Sequence variation in a minibinder modelled against a Vibrio porin

The surface covered by the binder lay mainly across the β-strands of a porin from Vibrio and extended onto the neighbouring loops. It presented a mixture of aliphatic, aromatic and charged side chains. The binder was a 64-residue miniprotein with two helices.

Target sequence: MKNKILPILAGIVLTASCAQASEWESFINSDDVYIKFGGWSKHVTESFDKYEYNESHNGIGLEWTFFKSENKKHNLSLGYFHMKDSFDMDNKQGGIIYTYKPDTGYYILDNINYNLALMVMERGWIHRSKPYYNNYYFTTEVDPVALPYLTYNITDYLNVDIMYIPQFDEAMPKSTFFIRGGFKLNKINDWL

Starting binder sequence: GDKPDEELTEEEVLAQHRRRRAAFHRRFAELIEKLAASLDNGKEFAKNLHLYVIATLQWFHWPF

Computed backbone of the complex, before any changes:
Amino acid sequence: MKNKILPILAGIVLTASCAQASEWESFINSDDVYIKFGGWSKHVTESFDKYEYNESHNGIGLEWTFFKSENKKHNLSLGYFHMKDSFDMDNKQGGIIYTYKPDTGYYILDNINYNLALMVMERGWIHRSKPYYNNYYFTTEVDPVALPYLTYNITDYLNVDIMYIPQFDEAMPKSTFFIRGGFKLNKINDWL
Amino acid sequence: GDKPDEELTEEEVLAQHRRRRAAFHRRFAELIEKLAASLDNGKEFAKNLHLYVIATLQWFHWPF
């Protein structure tokens, strides 16, 4: 028995490695995984302060669809995205994304997807003691958020997420337009 | 334009923020409880989900 322990352990490790490699290959070739990237915004109204907001967010993330309805109109996905926020601080967001995919028969309309993301988000928050000073105080906050947004499918492997955040009170810095890219993971594998 | 706001110290600004955040988190917790309690009633669940979305949008400080 003891003289066979090393071959048995080697067999277990090799078997587990093969199974793990098979599951990884299935995942990276799946049609259900997008790499999310970039993040670019435009702050379109005057804020109540003179802060110069960061508009190039340099993000990276992943989106995995784990449920599709039988009629293909309803998806549930897990999402994660990491970027620099408007204050050049770390932003990390993760959660569940519901997607509605219309089936109207019209090409352009059927490439607009409607998303509602229920996320937990780590983000920066700007504070000022007085509006006339250029001194800013920042905190890191972790909050639940609900994020409605659109996705336009440019091709079957390339999309863009489109978000608009209206200015709605004096504490909201500006109306903001935000986009990010998405690229299907299995398309990268086709190129390799 | 010159639009003076209420003059607050840094400590007062942070205290106000913490009060507003605590109120949001209490409202959020109540809505999550309502969502959980309504899982067996689709109309009630949809109503509670709508209120949850509205509450998070009213707390809205997106970092974009």

All structures were computed, and the effects on binding were predictions that no experiment had tested. In each round, several mutations were made together in the best binder so far, termed the parent, which was replaced only when a variant ranked above it.

Round 1 combined L14I in the first helix with H61I in the C-terminal loop. Neither original residue had assignable contacts, because the starting design could not be placed reliably on the porin. The predicted effect was negative, and the starting design remained the parent. The variant also lacked a dependable position, so no contact could explain the difference.

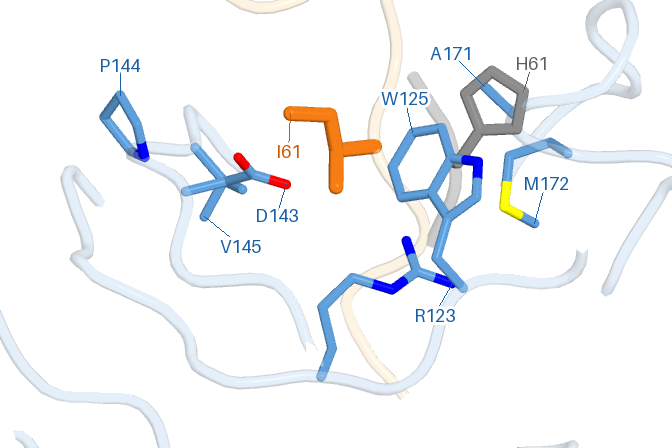
The H61I site near target R123, W125, D143 and M172, with the old side chain in gray, the new one in orange and target residues in blue. Only one of the repeated predictions is pictured each time, with dashes for its possible hydrogen bonds; some don't hold up in repeat predictions, and the text doesn't count them.

Round 2 introduced H61Q and P63A into the C-terminal loop, whose contacts were still undefined. The modelled interface improved greatly, and this variant became the parent. The binder now took up a defined position, with Q61 against target F168 and M172, and A63 against target R123. Removing proline may have freed the backbone to fit the surface, although the two mutations were not tested separately.

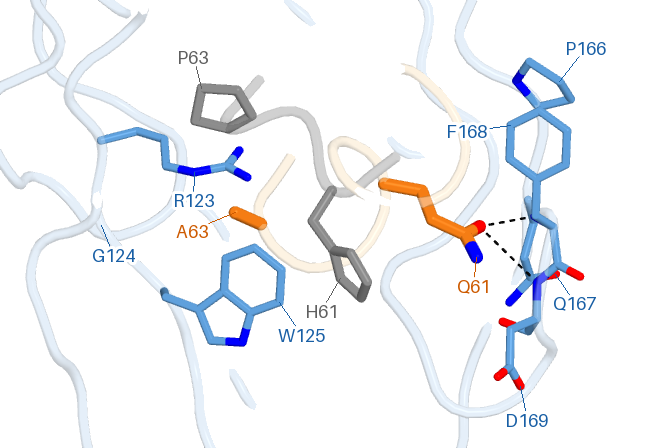
H61Q and P63A, shown with target R123, W125 and F168.

Round 3 paired E6S with W59F. In the parent, E6 of the N-terminal loop touched target P131, while W59 of the second helix lay against target W125 and hydrogen-bonded to target D143. The calculation strongly disfavored the pair, and the parent was kept. No reliable binding arrangement remained. Phenylalanine is smaller than tryptophan and lacks its ring NH donor, so lost packing and hydrogen bonding at position 59 offered a plausible cause.

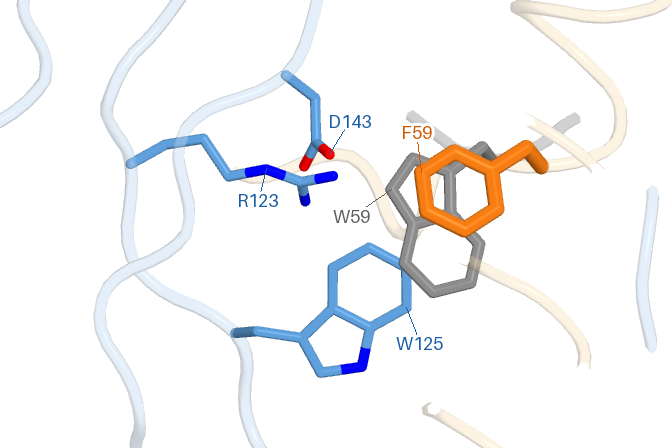
W59F beside target R123, W125 and D143.

Round 4 tested R21A, F28A and Y52F. Binder R21 had formed salt bridges with target E141 and D143 and a hydrogen bond to the backbone of target V142, while F28 and Y52 rested on target P144 and A146, respectively. The modelled interface deteriorated, and the mutations were dropped. The alanines only grazed target E141 and P144, whereas F52 kept target A146 and added L118. Loss of the arginine's polar network seemed the likeliest cost, despite new packing by binder F24.

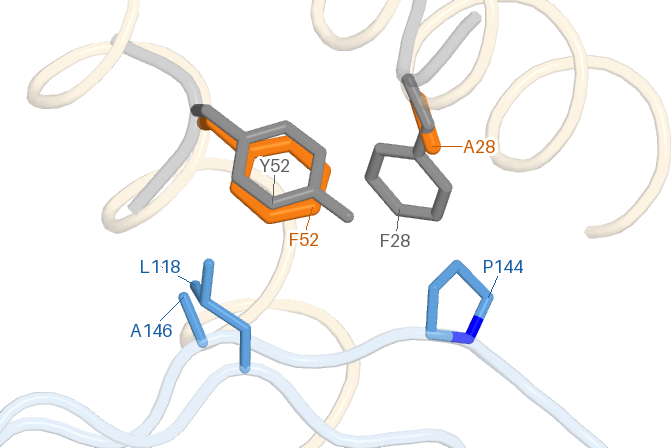
Y52F and F28A with target L118, P144 and A146.

In round 5, E6D, F28L and L49P altered residues that had contacted target P131, P144 and L116, respectively. The predicted effect was strongly negative, leaving the parent in place. The variant could not be positioned with confidence. Proline lacks the backbone NH used in helical hydrogen bonding and may have distorted the second helix, though the other mutations could have contributed.

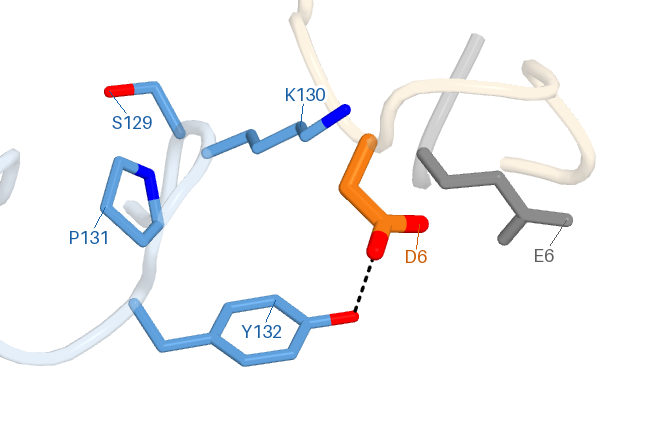
E6D alongside target S129, K130, P131 and Y132.

Round 6 made L57I and F60Y in the second helix. L57 had packed against target P148 and F168, and F60 against target M121, V145 and I165. The modelled interface deteriorated sharply, and neither mutation was retained. I57 lost target P148, while Y60 exchanged target M121 for L147. New backbone hydrogen bonds from the binder's C-terminal loop did not compensate. The β-branched isoleucine and the added hydroxyl may have fitted this largely nonpolar patch poorly.

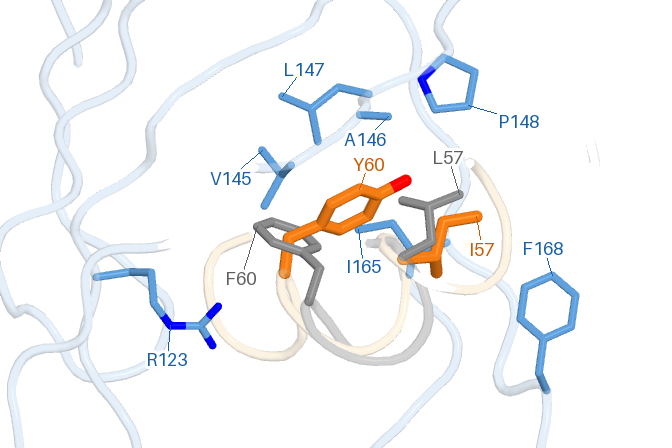
F60Y and L57I among target V145, L147, P148, I165 and F168.

Round 7 substituted the same residues, with the same nonpolar contacts, through L57R and F60W. This combination was heavily disfavored by the calculation and was set aside. R57 retained target F168 but not P148. W60 left its predecessor's partners for target A146, P148 and F168, hydrogen-bonding to the A146 backbone. The larger ring probably did not fit the original site, and arginine brought a charge into hydrophobic surroundings.

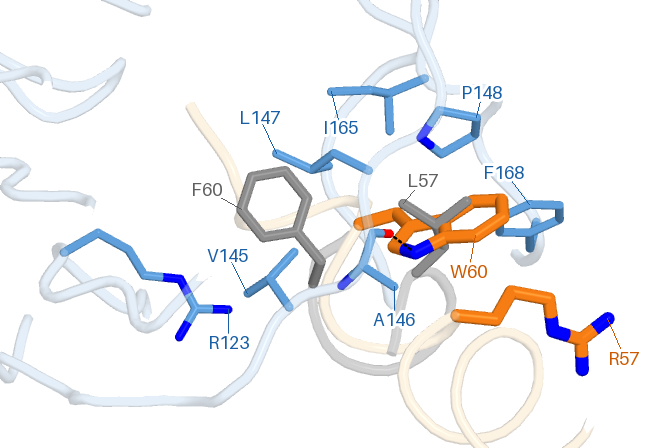
F60W and L57R with target V145, A146, P148 and F168.

Round 8 combined L14V with L57R. L14 had only brushed target Y137, whereas L57 sat against target P148 and F168. A large negative effect was predicted, and the parent stood. The variant had no trustworthy placement. Since binder F60 was intact here, the result strengthened the inference that position 57 preferred leucine, without excluding a cost from valine in the first helix.

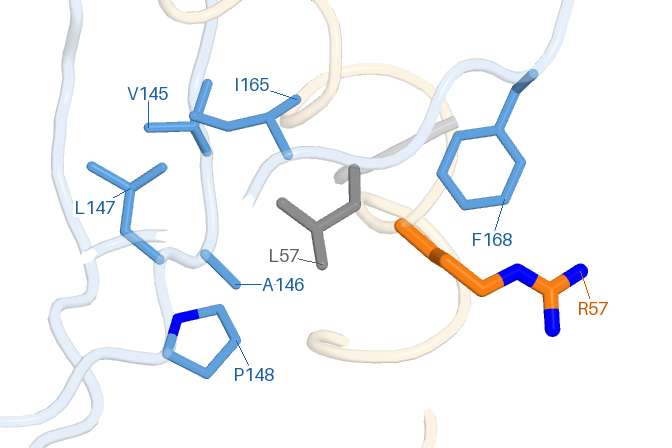
L57R near target P148, I165 and F168.

Round 9 introduced F60H and W62D. F60 had contacted target M121, V145 and I165, and W62 had lain against target W125 and M172. The calculation favored the variant, which became the parent. H60 kept target M121 and V145, reached R123 and D143, and hydrogen-bonded to the target backbone at P144. D62 formed a salt bridge with target R123 and a backbone hydrogen bond to target S86, while touching F87 and M172. Both smaller, polar residues appeared to complement nearby polar groups, but their contributions could not be separated.

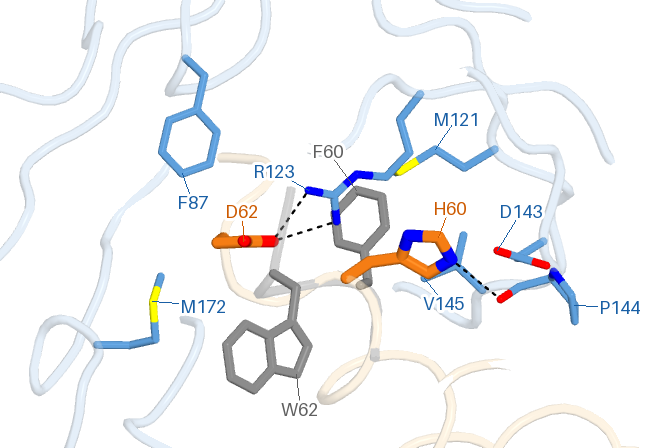
W62D and F60H with target F87, M121, R123 and P144, the old binder superimposed on the new pose.

Round 10 tested H17N and D62E. H17 had packed against target W125, H127 and E141, hydrogen-bonding to E141, and D62 had paired with target R123. The predicted effect was neutral, so the parent was kept. N17 retained only target H127. E62 moved its salt bridge to target R128 and hydrogen-bonded to target Y53, while binder E7 gained hydrogen bonds to target S129 and N134. Gains and losses may have cancelled.

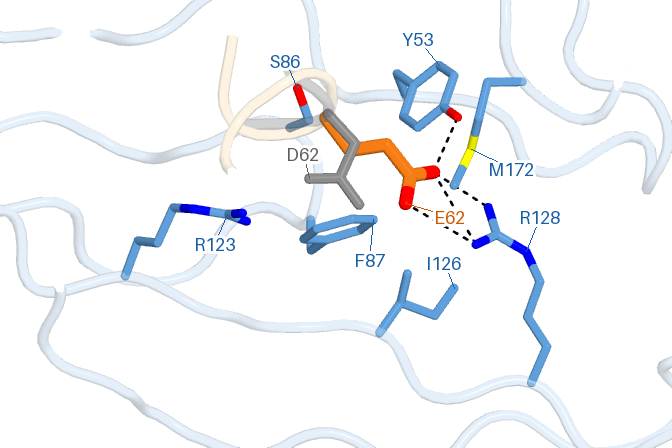
D62E shown with target Y53, S86, R123 and R128.

Round 11 comprised E10P, V53T and Q61H. E10 had hydrogen-bonded to target Y137, V53 had touched target A146 and P148, and Q61 had rested on target F168. The modelled interface improved, and all three mutations were carried forward. P10 packed against target S129 and Y137, T53 preserved the valine's contacts, and H61 lay on target M172. Proline is often accommodated near the start of a helix and may have steadied this segment, but the contacts did not single out a cause.

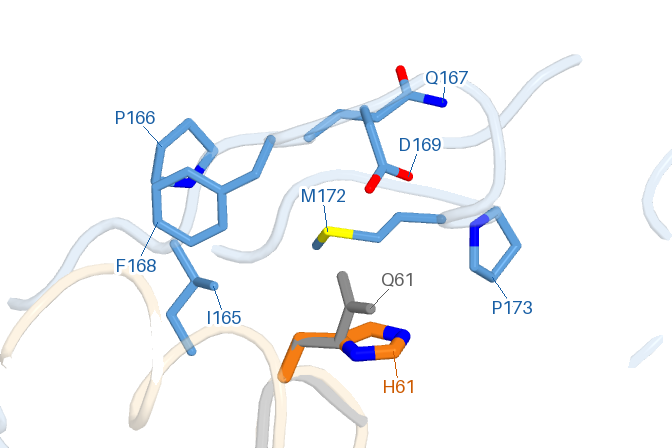
Q61H beside target F168, D169 and M172.

Round 12 made D5L, E6R and L14I. D5 had no persistent partner, E6 touched target K130, and L14 made marginal contact with target T139. The calculation showed no clear preference, and the parent remained. L5 and R6 merely skimmed the target loop around S129, I14 met target Y137, and binder V13 lost target R128. These peripheral positions appeared to tolerate varied side chains.

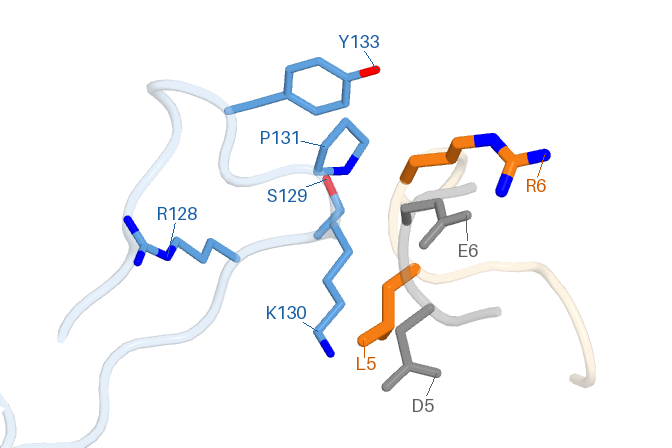
E6R and D5L along target R128, S129, K130 and P131.

Round 13 introduced V13E, L49D and F64S. V13 had contacted target H127, R128 and S129, and L49 target L116. F64 had nestled among target M83, M121, L147, M163, I165 and F178, with a backbone hydrogen bond to target H43. The predicted effect was severely negative, and the variant was discarded. It had no well-defined position on the porin. Replacing hydrophobic side chains with polar or charged ones probably removed important burial, perhaps especially at position 64.

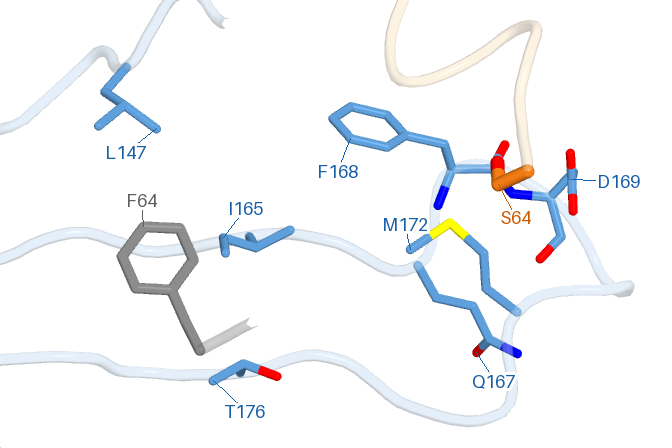
F64S near target L147, I165 and F168, with the variant superimposed on the earlier design's pose.

Round 14 paired H17S with A63K. H17 had engaged target W125, H127 and E141, while A63 touched target R123 and shared a main-chain hydrogen bond with target S86. The modelled interface deteriorated markedly, so the parent was retained. S17 hydrogen-bonded to target H127 but lost the other partners, and K63 only grazed target P173. Because similar losses at position 17 had been tolerated in round 10, albeit with gains elsewhere, a long, positive lysine near target R123 was the more likely cause.

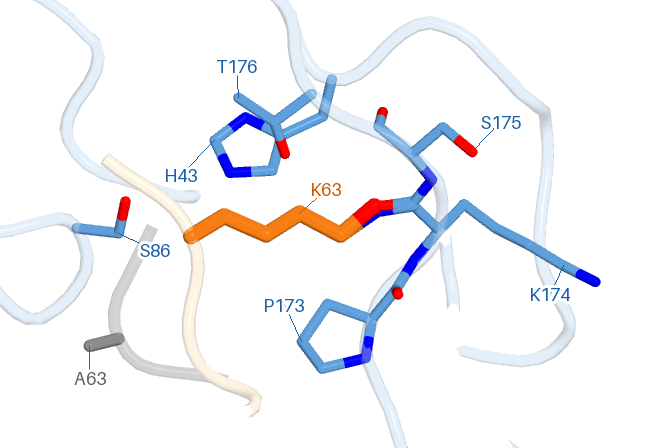
A63K with target H43, S86 and P173, the old binder superimposed on the new pose.

Round 15 combined E6W, F28A and T53I. E6 had touched target K130, F28 target P144, and T53 target A146 and P148. The predicted effect was negligible, and the parent was not replaced. W6 and A28 made only glancing contacts, whereas I53 added target L116 and the first helix gained contacts elsewhere. Either these positions were permissive or the added packing offset the loss of the F28 ring.

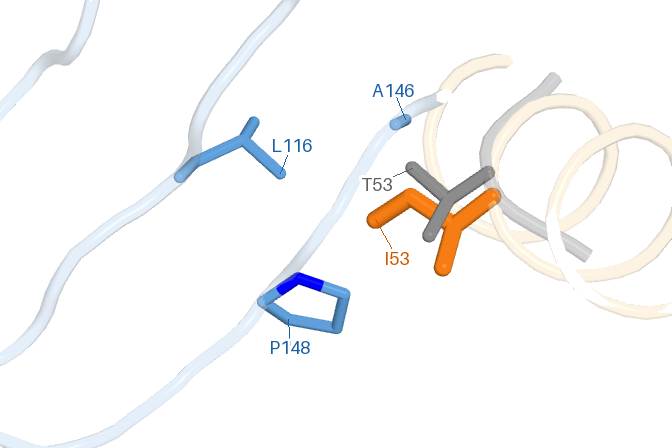
T53I beside target L116, A146 and P148.

The best design overall was the variant from round 11, which ranked far above the start and had a confidently predicted interface. It carried E10P, V53T, F60H, W62D and P63A, with position 61 restored to its original histidine.

Final binder sequence: GDKPDEELTPEEVLAQHRRRRAAFHRRFAELIEKLAASLDNGKEFAKNLHLYTIATLQWHHDAF

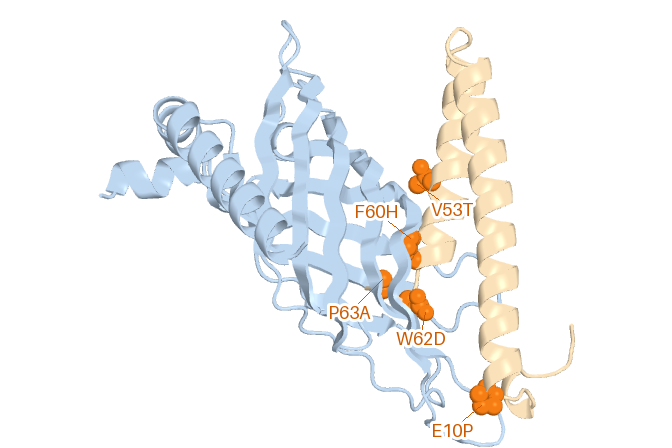
The whole final complex, with the target in pale blue, the binder in pale orange and side chains that differ from the start as orange spheres.

Because mutations were always grouped, preferences at single positions remained inferences. The predictions favored a binder that covered the nonpolar strand surface with leucines at 49 and 57 and placed phenylalanine at 64 in the target's methionine-rich cluster. Around target E141 and D143 they favored hydrogen-bond donors and positive charge, supplied by binder H17, R21 and W59. Near target R123 they favored a compact polar ring at binder position 60, an acidic residue at 62 and a small residue at 63. Binder positions 5, 6, 14, 28 and 53 appeared more tolerant. The changes to avoid, according to the calculations, were proline within the second helix, charged or small polar replacements at 49, 57 and 64, β-branching at 57, larger rings at 60, proline or lysine at 63, and removal of the donors at 21 and 59.